Student: The target is the retrovirus-related Pol polyprotein from transposon TNT 1-94 (NPAAA clade), possibly just one domain: MDNYPNISSYCQELKTLSDQLSNVGAPVSNQRLVLQLIAGLNENYDCVATFIQQRNPLPPFYEARSRLILEETRKAKQVTAIAIALLTPPSSPPTVPTMMPLPMDEI

The starting antibody Fv, numbered sequentially along each chain, is: VH: QVQLVESGGGVVQPGRSLRLSCAASGFTFSNYAMHWVRQAPGKGLEWVAIIFLDEDLKYYADSVKGRFTISRDNSKNTLHLQMNSLRAEDTAIYYCARVPPDDDDYGSYIYMDVWGQGTTVTVSS VL: QSVLTQPPSVSEAPRQRVTISCSGSSSNIGSNGVNWYQQFPGKAPKLLIYYANKRPSGVSDRFSGSKSGTSASLAISGLQSEDEAYYYCAAEDYSGIHEVFGGGTKLTVL

Tutor: All structures and effects here come from prediction, so real binding may differ.

Student: Is H:D103Y+H:S108G, in CDR-H3, expected to increase affinity? H:D103 has no steady contact, and H:S108 rests against the target's F61.

Tutor: Yes, an increase is expected, and this becomes the template. The pose shifts, H:Y103 packs against N30 and P60, and H:G108 only grazes the target. The ring may supply missing surface while glycine makes room, but their contributions can't be separated.

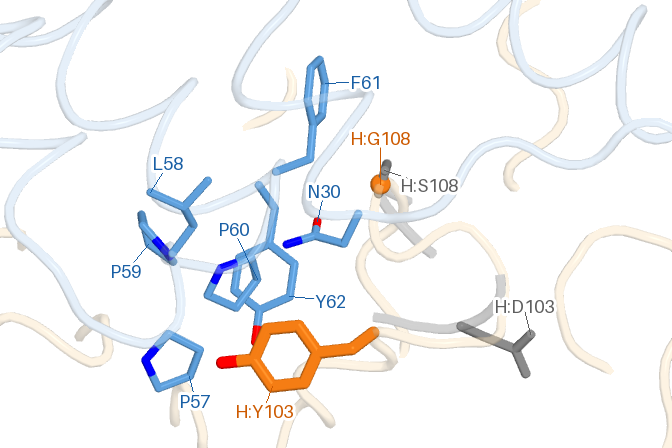
H:D103Y+H:S108G near N30, P60 and F61, with old side chains gray, new ones orange and target residues blue. Throughout, dashed lines are the polar contacts of just the one model drawn; the description keeps to bonds found in a majority of the models.

Student: Say whether H:F52Y+L:N32D raises binding. H:F52, in CDR-H2, packs against Y62, E63 and S66; L:N32, in CDR-L1, has no stable partner.

Tutor: It does in the prediction, so both substitutions stay. H:Y52 keeps the same neighbors, and L:D32 meets D19 through packing and a backbone hydrogen bond. That added contact may help, despite bringing two negative charges together.

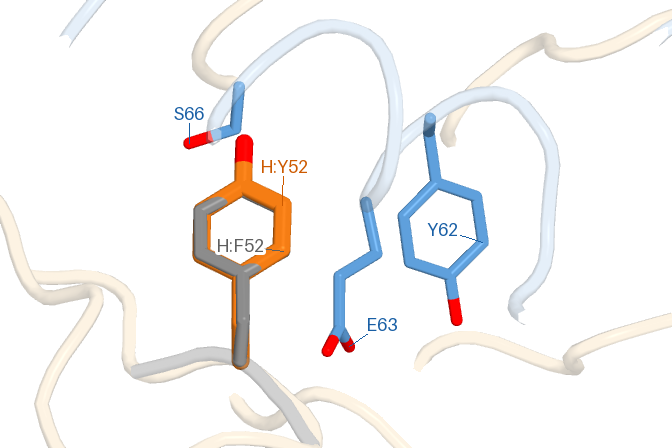
H:F52Y beside Y62, E63 and S66.

Student: True or false: L:A52N+L:H98K would boost affinity. Neither original residue steadily touches the target.

Tutor: False; predicted affinity goes down, and the template stands. The new residues make no steady contact either, while H:Y109 and L:D32 lose contacts with D19. The effect seems indirect, and its cause is unclear.

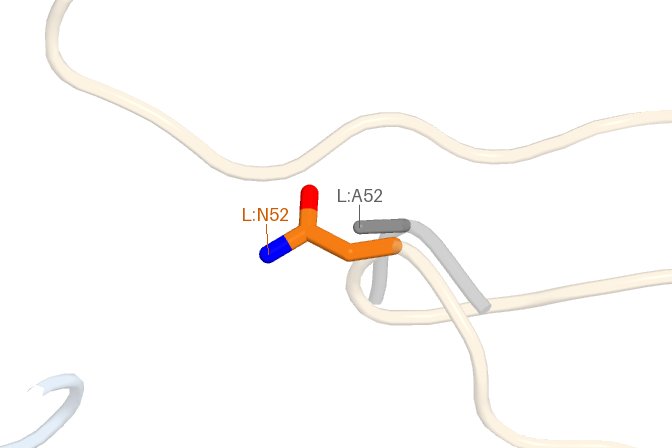
L:A52N, with no target residue close enough to show.

Student: Say we engineer H:D54Y+H:L57E into CDR-H2. H:D54 has a salt bridge to R67 and a backbone hydrogen bond to E63; H:L57 lies against both. Gain, loss, or no real change?

Tutor: A predicted loss. H:E57 bridges to R67 and H:Y54 packs against F51, but the backbone bonds from H:D54 and H:L53 to E63 disappear, along with packing on P60 and Y62. A replacement salt bridge apparently can't make up for unseating the loop.

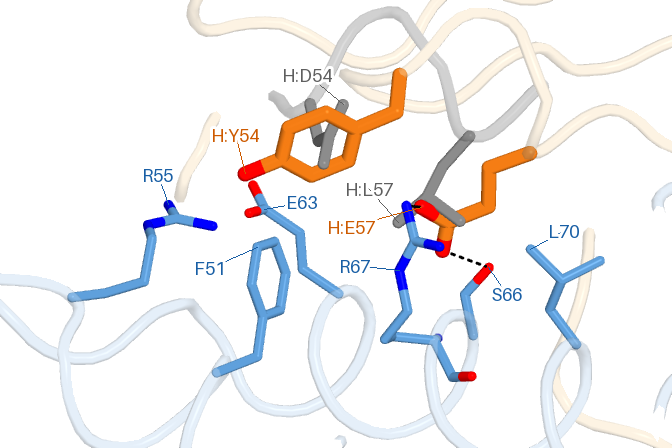
H:D54Y+H:L57E around F51, E63 and R67.

Student: Is H:Y59D+H:Y109H+L:I97L expected to increase affinity? H:Y59 hydrogen-bonds to S66, H:Y109 contacts K15 and bonds to D19, and L:I97 touches I69.

Tutor: Yes, an increase is expected, making this the template. Yet H:H109 only brushes K15 and Y62, and the other two lack steady contacts. Elsewhere, L:S26 and L:S31 gain hydrogen bonds to Q12, and H:Y103 trades N30 for P57. Shedding bulk may let CDR-L1 settle closer.

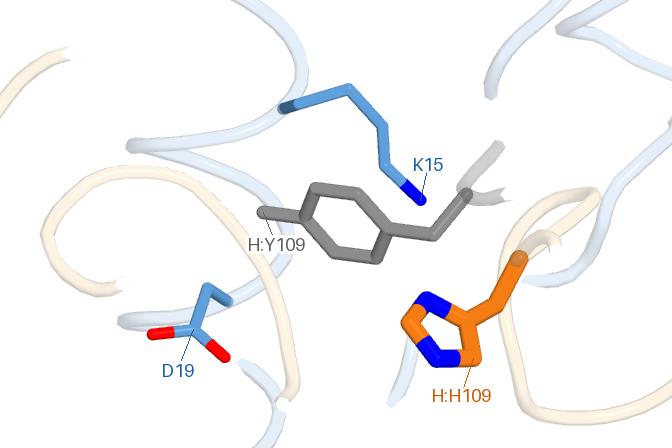
H:Y109H near K15 and D19.

Student: Say whether H:L57T+L:Y94W raises binding. H:L57 packs against E63, R67 and L70. L:Y94, in CDR-L3, sits among C11, Q12, K15 and R65, hydrogen-bonding to R65 and, by its backbone, S8.

Tutor: It doesn't; it sharply lowers predicted binding. H:T57 still reaches R67 and L70. L:W94 keeps the packing but loses the R65 bond, plausibly for want of tyrosine's hydroxyl. Bonds from H:G107 to K15 and L:S31 to T16 also vanish.

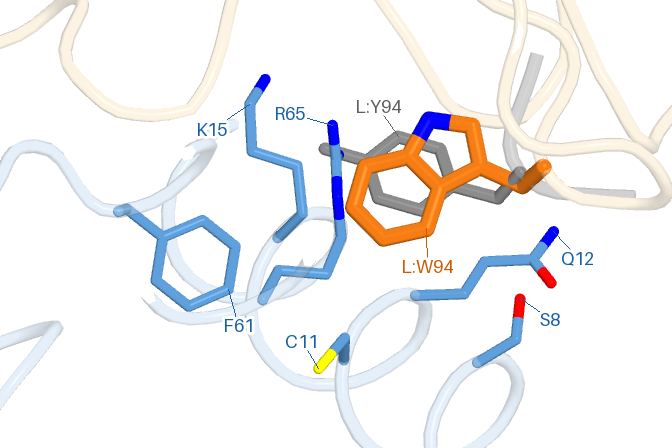
L:Y94W among S8, C11, Q12, K15 and R65.

Student: True or false: H:Y106I+H:I110V would boost affinity. H:Y106 skims V28, and H:I110 packs against Y62.

Tutor: False; predicted affinity stays about level, so the template is unchanged. H:V110 still meets Y62, suggesting a smaller aliphatic group suffices. H:I106 gains a backbone bond to K15, but H:Y103 lets go of P57, and gains and losses seem to cancel.

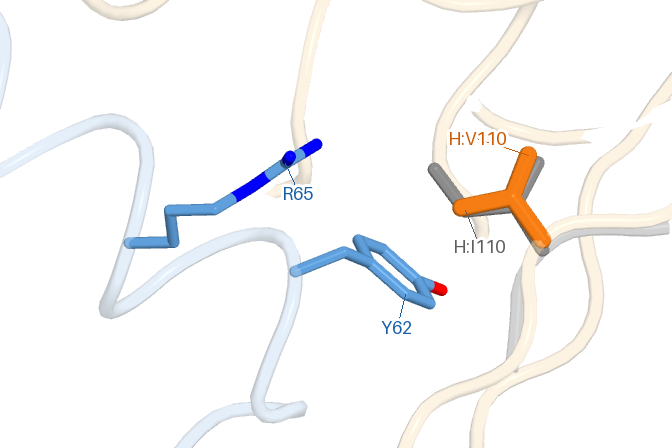
H:I110V beside Y62 and R65.

Student: Say we restore starting residues with H:Y52F+H:Y103D+H:G108S. H:Y52 contacts Y62, E63 and S66, H:Y103 covers P57 and P60, and H:G108 grazes the F61 area. Gain, loss, or no real change?

Tutor: A large predicted loss. No reliable pose emerges, so there are no contacts to interpret. The template seems to depend on at least one of these residues.

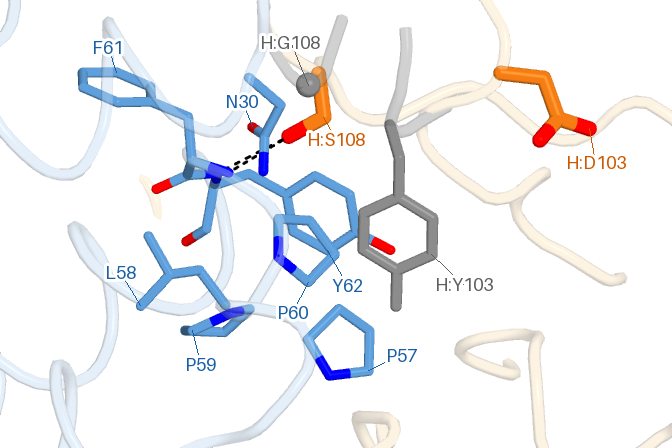
H:Y103D+H:G108S near P57, P60 and F61.

Student: Is H:L53F+L:D32L expected to increase affinity? H:L53 packs against P60 and bonds to E63 through its backbone; L:D32 now forms a salt bridge with K15.

Tutor: No; a large decrease is expected, and the complex can't be placed with confidence. Leucine cannot pair with K15's charge, and phenylalanine might crowd P60, though both explanations are conjecture.

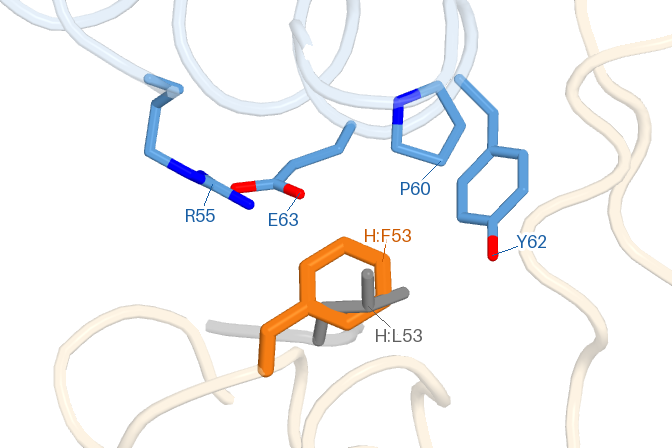
H:L53F near P60, Y62 and E63.

Student: Say whether H:G107T+L:Y51N raises binding. H:G107 makes a backbone bond to K15; L:Y51, in CDR-L2, hydrogen-bonds to D19 and leans on S22.

Tutor: It doesn't; it lowers it in the prediction. Both replacements make only glancing contact, and the L:S31 bonds to T16 and the L:K67 salt bridge to D19 go too. Asparagine is probably too short, and threonine may disfavor glycine's backbone shape.

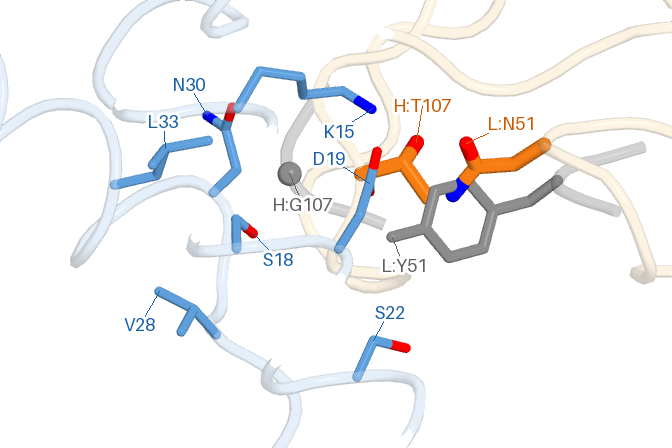
H:G107T+L:Y51N around K15, D19, S22 and L33.

Student: True or false: H:Y103D+H:G108S+L:D32N would boost affinity. These positions currently provide the proline packing, a light touch near F61 and the K15 salt bridge.

Tutor: False; predicted affinity drops steeply. The pose shifts, with H:S108 back on F61, H:D103 lacking a steady partner and neutral L:N32 hardly reaching K15. Both failed reversions share H:Y103D+H:G108S, which supports the value of the tyrosine and glycine as a pair.

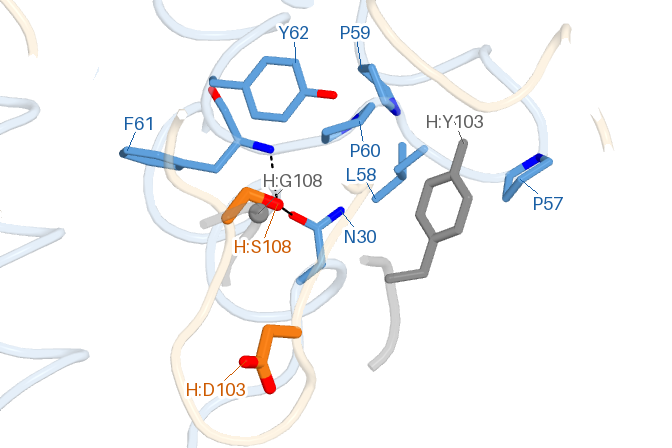
H:Y103D+H:G108S beside P57, P60, F61 and Y62.

Student: Say we introduce H:L57Y+H:Y103H+L:S27W. H:L57 lies against E63, R67 and L70, H:Y103 covers the prolines, and L:S27 just brushes Q12. Gain, loss, or no real change?

Tutor: A large predicted loss, with no trustworthy pose. Two bulkier rings might crowd the interface, or histidine might cover the prolines poorly; the cause is unresolved.

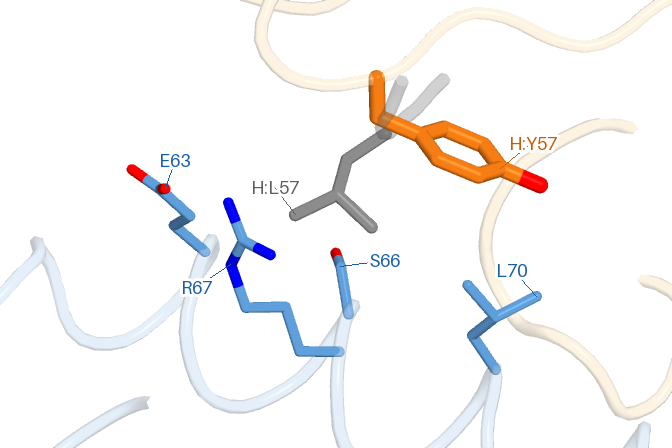
H:L57Y beside E63, S66, R67 and L70.

Student: Is H:Y103F+L:Y94E expected to increase affinity? H:Y103 packs against P57 and P60, while L:Y94 sits between Q12, K15 and R65.

Tutor: No; a large decrease is expected. H:F103 retains P60 and adds N30, but L:E94 holds no steady contact, and CDR-L1 loses bonds to Q12. Losing the L:Y94 ring is the likelier cause: nearby positive charges don't guarantee glutamate a partner.

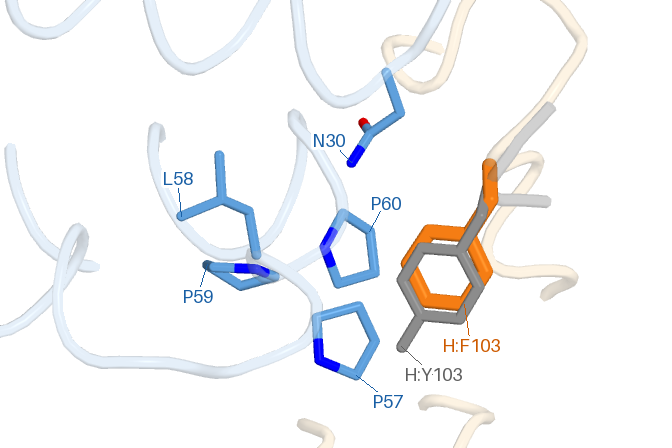
H:Y103F near N30, P57 and P60.

Student: Say whether H:Y52W+H:L57E+L:S31L raises binding. The two heavy-chain residues lie along the helix from Y62 to L70, and L:S31 hydrogen-bonds to Q12 and T16.

Tutor: It doesn't; predicted binding falls a long way. H:W52 bonds to S66, and H:E57 bridges to R67 but sits near negative E63. L:L31 packs without serine's hydrogen bonds. As in the earlier H:L57E candidate, H:L53 loses P60 and E63, hinting that glutamate unsettles this loop.

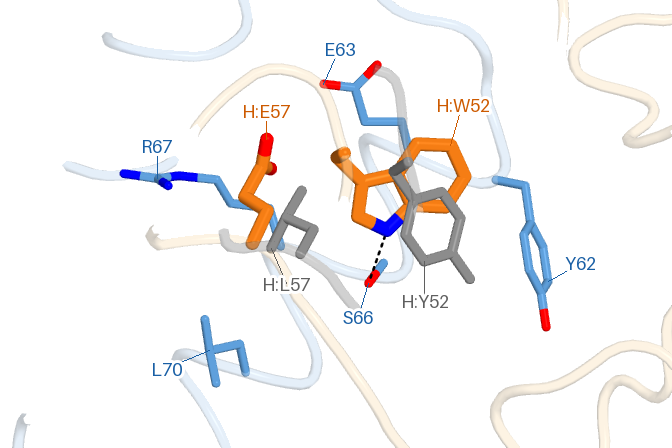
H:Y52W+H:L57E along Y62, E63, S66 and R67.

Student: True or false: H:G107W+H:I110Y would boost affinity. H:G107 bonds to K15 through its backbone, and H:I110 rests on Y62.

Tutor: False; predicted affinity goes far down, and no dependable pose is found. CDR-H3 may simply lack room for these large rings.

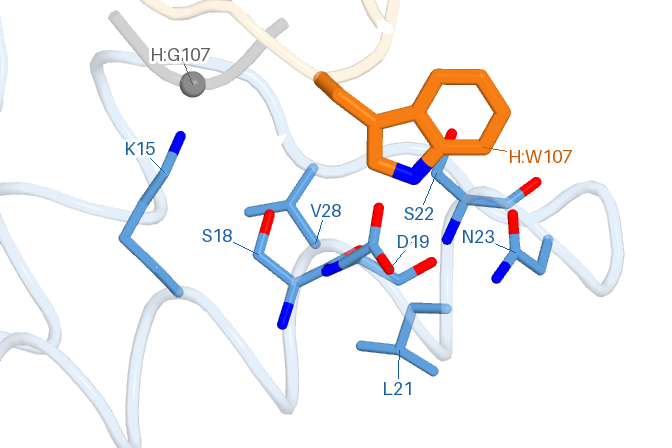
H:G107W near K15, D19 and S22, with the variant overlaid on the template's pose.

Student: Say we make L:S31W+L:Y51N+L:E92Q. L:S31 bonds to Q12 and T16, L:Y51 bonds to D19, and L:E92 has a salt bridge to R65. Gain, loss, or no real change?

Tutor: A large predicted loss. The pose moves: L:W31 lands on R65, L:N51 has no steady partner, and L:Q92 only grazes Y62 and R65. Removing three polar anchors together probably dislodges the light chain, and heavy-chain contacts suffer too.

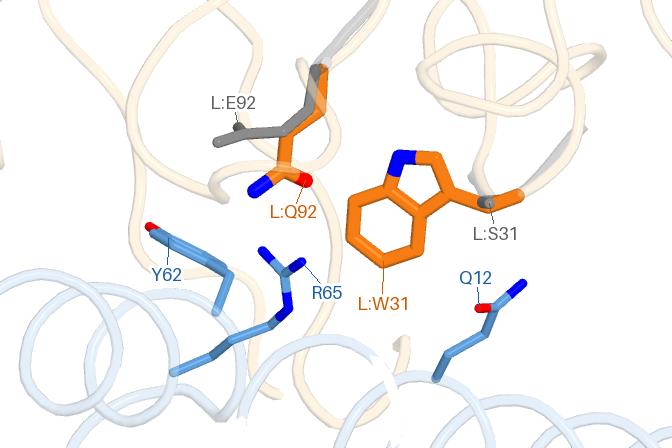
L:S31W+L:E92Q near Q12, Y62 and R65, with the old binder overlaid on the new pose.

Student: Which design comes out best?

Tutor: The template carrying H:F52Y+H:Y59D+H:D103Y+H:S108G+H:Y109H+L:N32D+L:I97L. It is predicted to bind far better than the start, with moderate confidence in the interface.

Its sequence is: VH: QVQLVESGGGVVQPGRSLRLSCAASGFTFSNYAMHWVRQAPGKGLEWVAIIYLDEDLKDYADSVKGRFTISRDNSKNTLHLQMNSLRAEDTAIYYCARVPPDYDDYGGHIYMDVWGQGTTVTVSS VL: QSVLTQPPSVSEAPRQRVTISCSGSSSNIGSDGVNWYQQFPGKAPKLLIYYANKRPSGVSDRFSGSKSGTSASLAISGLQSEDEAYYYCAAEDYSGLHEVFGGGTKLTVL

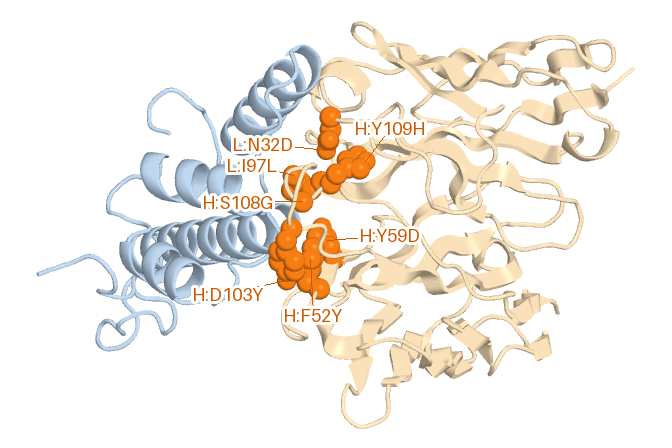
The final complex, with the target pale blue, the binder pale orange and side chains that differ from the start as orange spheres.

Student: What does this target want from a binder?

Tutor: The predictions favor nonpolar packing around P57, P60 and Y62, with a ring at H:103, an aromatic at H:52, leucine at H:53 and a modest aliphatic at H:110. H:L57 covers R67 and L70, and glycines suit H:107 and H:108.

They also favor acids at H:54, L:32 and L:92, facing R67, K15 and R65, with framework L:K67 opposite D19. Hydroxyls complete the fit: small L:S31 at Q12 and T16, L:Y51 at D19, and L:Y94 at R65.

They disfavor extra bulk at H:107 or L:31, glutamate at H:57 or L:94, and stripping away those polar anchors. Since every candidate combines substitutions, these single-position preferences remain inferences.